# Designing an antibody against a Pleosporales glutaredoxin-like protein

The target is a glutaredoxin-like protein from Pleosporales, or possibly one domain of it: MFRATSRLLECQVTFFTRSTCGLCDTAKAVVQNVNKTRPLQYQEINVMEPGQEKWKEVYEFDTPVVHIDKASASETTTSSLKLMHRFKEEEVTKLMDEAERS

The starting antibody Fv, with heavy (H:) and light (L:) chains each numbered sequentially: VH: QVQLQQSGPRLVRPSQTLSLTCAISGDSISSGTSDWSWIRQSPSRGLEWLGRTYLNAFWSNDYAVSVKSRITVNPDTSRNQFTLQLNSVTPEDTALYYCARFAFRGRSHGTAFDYWGQGTLVTVSS VL: QSALTQPASVSGSPGQSITISCTGTSSDIGRFDFVSWYQQHPDKAPKVLLYEVSKRPSGVSSRFSGSKSGNTASLTISGLQAEDQADYHCSSYTTSFVDVFGGGTKLTVL

Every structure and binding outcome here is a computer prediction, not a measurement.

## The light chain around the target's Leu23 helix

Is L:F34Y expected to increase the antibody's affinity for the target? No; no change is expected, and the starting design remains the parent sequence, the one on which new variants are built. In CDR-L1, L:Phe34 rests against the target's Gly22 and Leu23. Tyrosine keeps only the Leu23 contact, and its added hydroxyl finds no hydrogen-bond partner on the target.

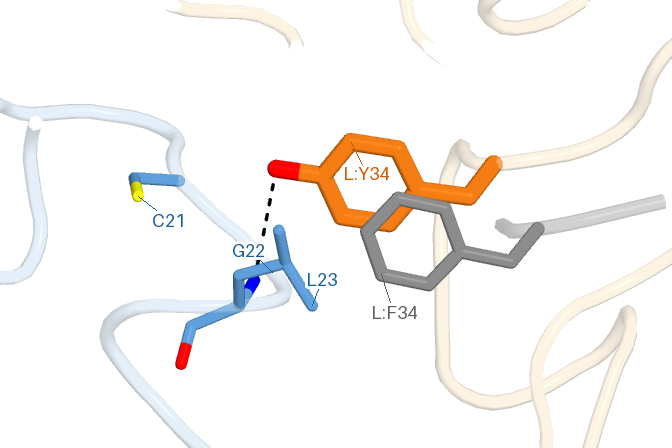
L:F34Y, with the old side chain in gray, the new one in orange, and target residues Cys21, Gly22 and Leu23 in blue. Only one of the repeated predictions is pictured each time, with dashes for its possible hydrogen bonds; the discussion ignores those that don't recur across predictions.

What happens to binding when the antibody carries L:F34L? It probably improves, so this variant becomes the parent sequence. Leucine touches the same target residues as phenylalanine, Gly22 and Leu23. Among the shifts elsewhere, H:Phe104 leaves Leu23, while the H:Gly32 backbone gains a hydrogen bond to the target's His85. A smaller hydrophobic side chain may let the whole antibody settle more comfortably.

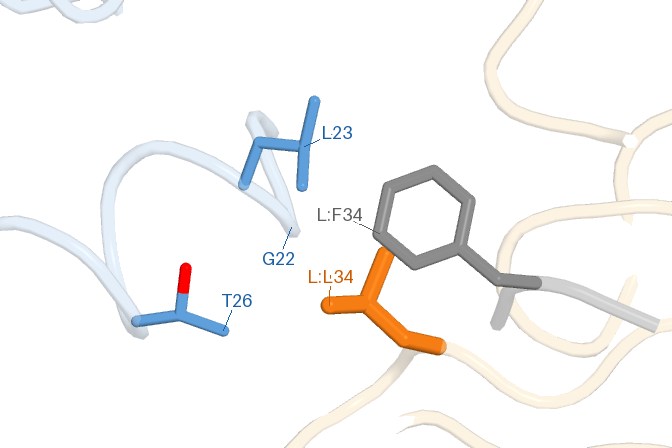
L:F34L beside target residues Gly22, Leu23 and Thr26.

Is the L:Y93E variant a stronger binder? No, it is predicted to bind about as well, and the change is not kept. In CDR-L3, L:Tyr93 lies against the target's Thr26 and Arg86. Glutamate still reaches Thr26 and forms a salt bridge with Arg86, but H:Phe102 loses contact with that arginine. The new charge pair may only repay the lost aromatic packing.

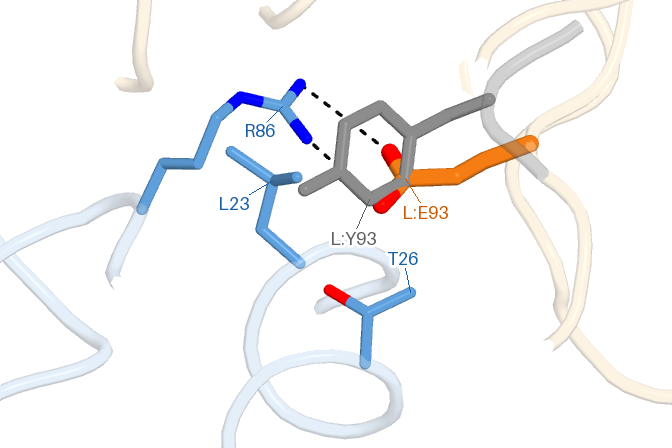
L:Y93E with target residues Leu23, Thr26 and Arg86.

What happens to binding in the L:R31A variant? It likely stays put, so the arginine remains. L:Arg31 in CDR-L1 only grazes the target's Ala29, and alanine makes no lasting contact, which suggests there is little here to lose. A hydrogen bond from H:Tyr54 to the target's Glu91 also disappears without evident cost.

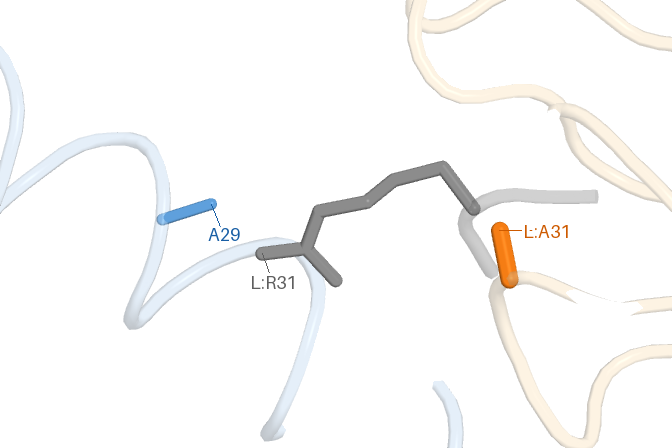
L:R31A near the target's Ala29.

## Around the target's His85, Arg86 and Phe61

Is H:F102W expected to raise affinity? No; it should stay about the same, and the parent sequence stands. H:Phe102 in CDR-H3 presses on the target's Arg86, and the larger tryptophan reaches Leu23 as well. Meanwhile, CDR-H2 loses hydrogen bonds to the target's Glu91 and packing against Leu95, so a local gain may be cancelled farther away.

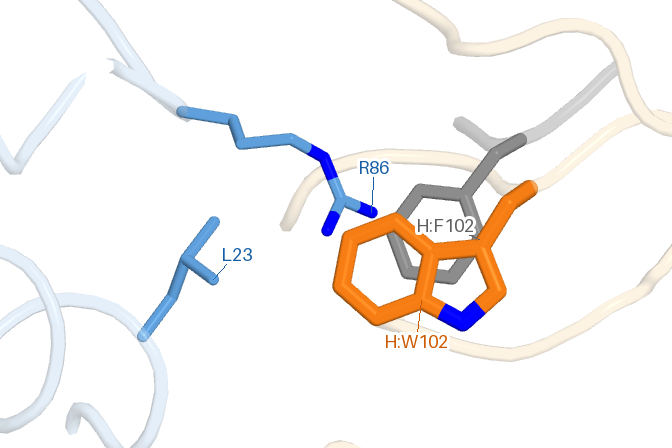
H:F102W with target residues Leu23 and Arg86.

How does binding respond when the antibody carries H:T33V? It probably improves, and the change joins L:F34L in the parent sequence. H:Thr33 in CDR-H1 merely brushes the target's His85, whereas valine packs against it. The two side chains are similar in shape, but valine has a methyl in place of the hydroxyl, which plausibly offers the histidine ring a better surface to rest on.

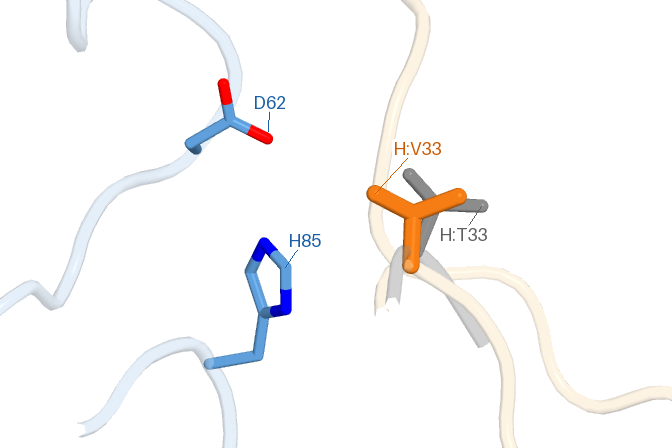
H:T33V beside target residues Asp62 and His85.

Does the H:R107E variant bind more strongly? No, its modelled binding is about the same, and it is set aside. H:Arg107 in CDR-H3 leans on the target's Phe61. Glutamate preserves that contact and adds a salt bridge to the target's Arg18. Charged groups give up favorable interactions with water when they pair, which may be why the bridge brings no clear benefit.

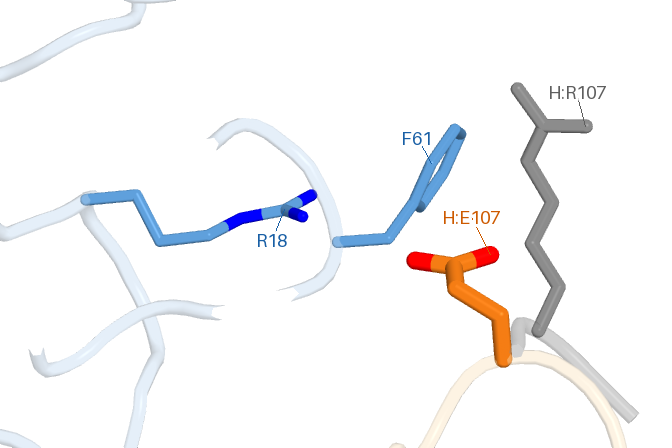
H:R107E with target residues Arg18 and Phe61.

What happens to binding with L:Y93E now that the parent sequence contains H:Val33? It likely goes down, so tyrosine stays. Glutamate again bridges to the target's Arg86 and touches Thr26. In this background, however, the tyrosine also packs against the target's Leu23, a contact glutamate cannot match, and H:Tyr54 loses its hold on Glu91. The same change may cost more because the ring it removes is now doing more.

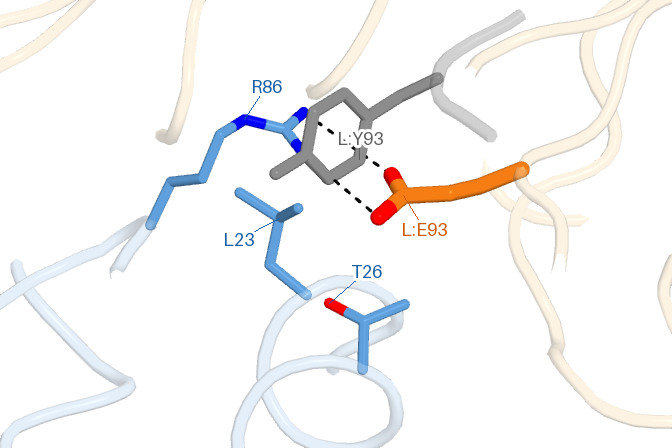
L:Y93E among target residues Leu23, Thr26 and Arg86.

Should H:F102D increase affinity for the target? No; a decrease is expected, and phenylalanine is retained. Aspartate replaces the ring's packing against the target's Arg86 with a salt bridge, and H:Thr111 loses touch with the target's Leu23. Arg86 already pairs with H:Asp35, so another acid may be worth less than an aromatic surface covering the arginine.

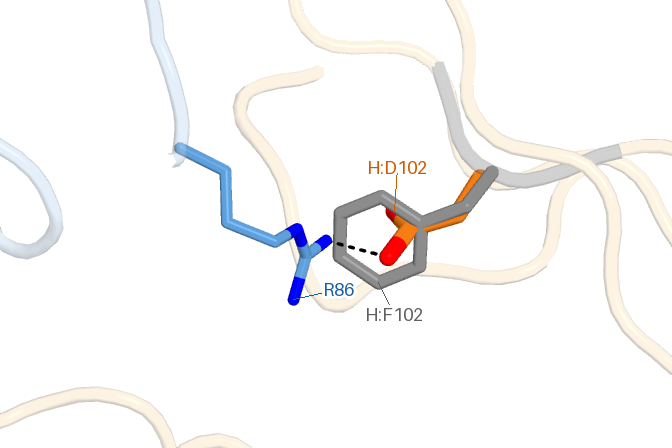
H:F102D next to the target's Arg86.

## The target's Gly22 backbone and Asp62 loop

What happens to binding when the antibody carries L:E52R? It probably deteriorates sharply, and the change is dropped. L:Glu52 in CDR-L2 accepts a hydrogen bond from the backbone of the target's Gly22. Arginine can lie against Gly22, but its side chain cannot accept that bond. L:Lys55 also loses its hydrogen bond to the target's Thr20 backbone, suggesting that this loop's attachment depends on the glutamate.

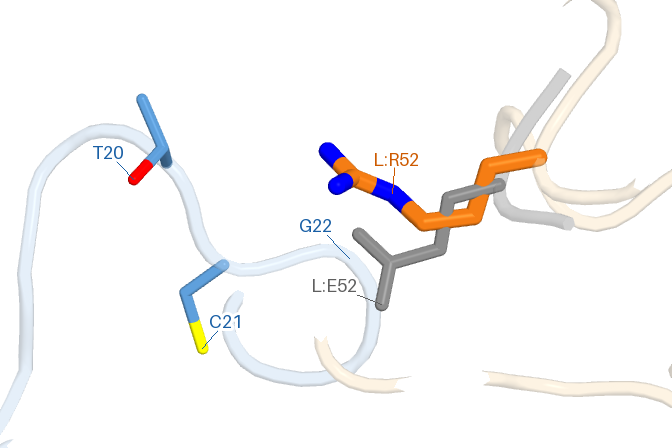
L:E52R alongside target residues Thr20, Cys21 and Gly22.

Is the H:R105H variant a stronger binder? No, it is computed to bind about as well, leaving the parent sequence unchanged. H:Arg105 in CDR-H3 forms a salt bridge with the target's Asp62, while histidine only skims Phe61. With no other contacts shifting, the bridge appears to contribute little.

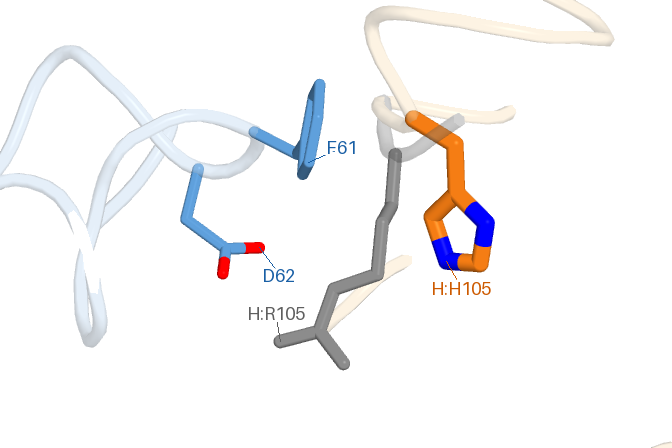
H:R105H with target residues Phe61 and Asp62.

## CDR-H2 and CDR-L1 against the target's helices

Is H:F58L expected to strengthen binding? No; weaker binding is expected, so the ring stays. H:Phe58 in CDR-H2 spans the target's Glu91 and Lys94, but leucine reaches only Lys94. Nearby, H:Tyr54 loses both its hydrogen bond and its packing with Glu91, and H:Ala57 comes off the target's Leu95. The broad ring seems to help seat the loop on this helix.

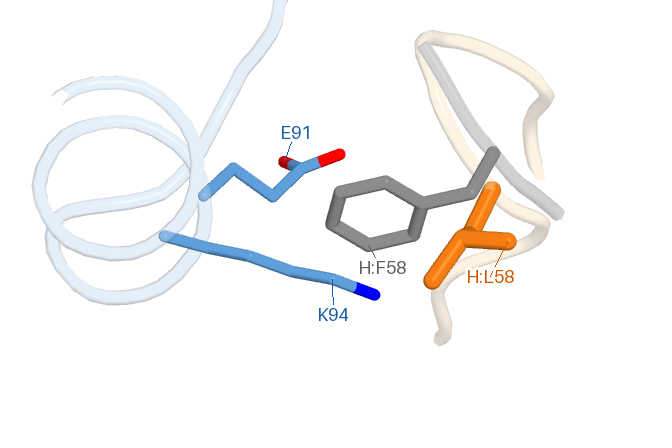
H:F58L beside target residues Glu91 and Lys94.

What happens to binding in the L:F32H variant? It likely goes down, and the variant is discarded. L:Phe32 in CDR-L1 covers the target's Asp25 and Thr26. Histidine trades that packing for a hydrogen bond to Thr26, and the bond from L:Glu52 to the target's Gly22 is among the contacts lost elsewhere. The new polar contact apparently cannot make up for the larger nonpolar ring.

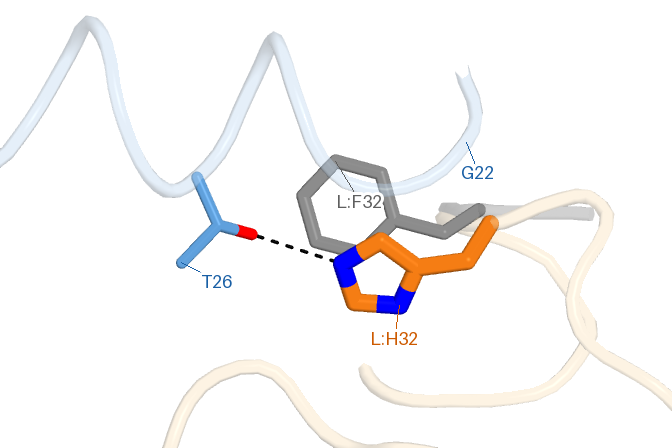
L:F32H with target residues Gly22 and Thr26, the old binder overlaid on the new pose.

What does carrying L:D33Y do to binding? It probably deteriorates a great deal, so aspartate is kept. L:Asp33 in CDR-L1 hardly meets the target's Gly22, and tyrosine makes only glancing contact with Gly22 and Asp25. These local contacts do not explain so large a drop. The bulky ring may disturb the loop or the antibody's seating, since L:Glu52 loses its bond to Gly22 and H:Tyr54 disengages from the target's Glu91.

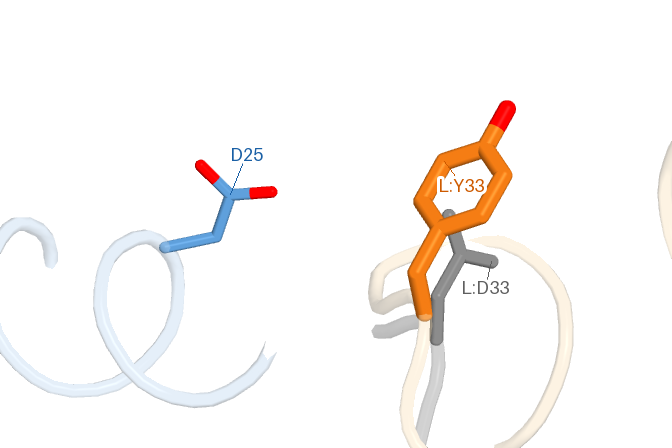
L:D33Y near the target's Asp25.

## CDR-H1 and CDR-L1 at the target's Arg86 and Leu23

Is the H:D35E variant a stronger binder? Yes, it is predicted to be stronger, and it becomes the parent sequence. Both acids at this CDR-H1 position form a salt bridge with the target's Arg86. Glutamate is one methylene longer and may reach the arginine with better geometry. Elsewhere, the framework residue H:Asp62 gains packing against the target's Lys88, while L:Tyr93 slips off Leu23.

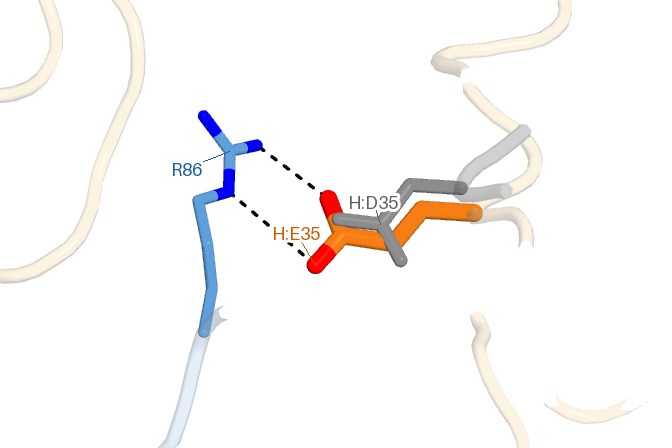
H:D35E next to the target's Arg86.

What happens to binding in the L:L34F variant, which restores the starting residue? It likely falls steeply, so leucine stays. Phenylalanine keeps the contact with the target's Leu23 but misses Gly22. L:Phe32 also loses its packing against the target's Asp25, as does H:Asp62 against Lys88. This again suggests that leucine fits here better than an aromatic ring, perhaps more so with the heavy-chain changes in place.

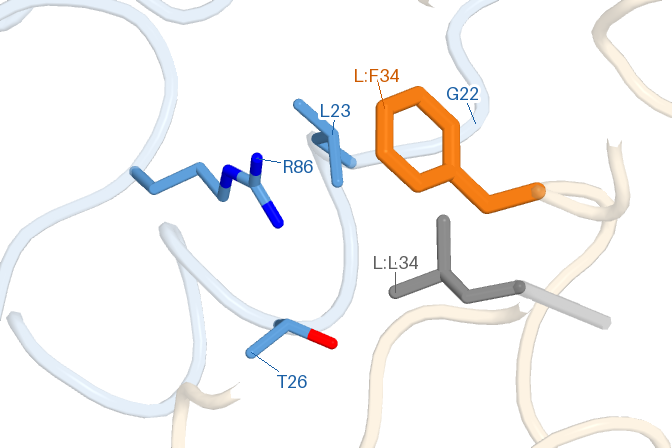
L:L34F with target residues Gly22, Leu23, Thr26 and Arg86.

## The interface as a whole

The best design combines L:F34L, H:T33V and H:D35E. It is predicted to bind far better than the starting antibody, and its interface is modelled with confidence.

Its sequence is: VH: QVQLQQSGPRLVRPSQTLSLTCAISGDSISSGVSEWSWIRQSPSRGLEWLGRTYLNAFWSNDYAVSVKSRITVNPDTSRNQFTLQLNSVTPEDTALYYCARFAFRGRSHGTAFDYWGQGTLVTVSS VL: QSALTQPASVSGSPGQSITISCTGTSSDIGRFDLVSWYQQHPDKAPKVLLYEVSKRPSGVSSRFSGSKSGNTASLTISGLQAEDQADYHCSSYTTSFVDVFGGGTKLTVL

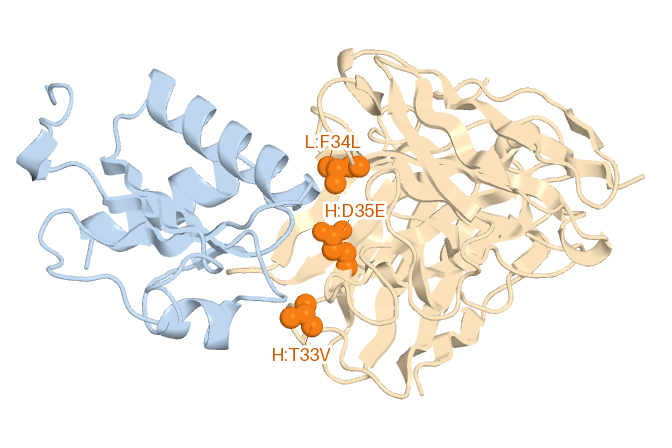
The final complex, with the target in pale blue, the antibody in pale orange and side chains that differ from the start as orange spheres.

The predictions favor surrounding the target's Arg86 with both acids and aromatic rings. H:Glu35 and L:Asp99 supply salt bridges, with glutamate preferred over aspartate at the heavy-chain position, while H:Phe102, H:Phe104 and L:Tyr93 supply packing. Next door, the target's His85 is better served by nonpolar H:Val33 than by threonine.

Along the target's helix from Gly22 to Ala29, the favored partners are a compact hydrophobic residue at L:Leu34, a nonpolar ring at L:Phe32 and a hydrogen-bond acceptor at L:Glu52. On the helix bearing Glu91 and Lys94, they are the aromatic H:Phe58 and H:Tyr54. Every variant that loses the packing of H:Tyr54 against Glu91 is predicted to bind worse, although that tyrosine is never itself changed.

The predictions argue against trading the rings of H:Phe102 or L:Tyr93 for more acids, putting an aromatic residue in place of L:Asp33 or L:Leu34, or reversing the charge of L:Glu52. Adding a salt bridge to the target's Arg18 or removing the one to its Asp62 makes little difference. What they reward on this target are modest adjustments of size and polarity at positions already touching it.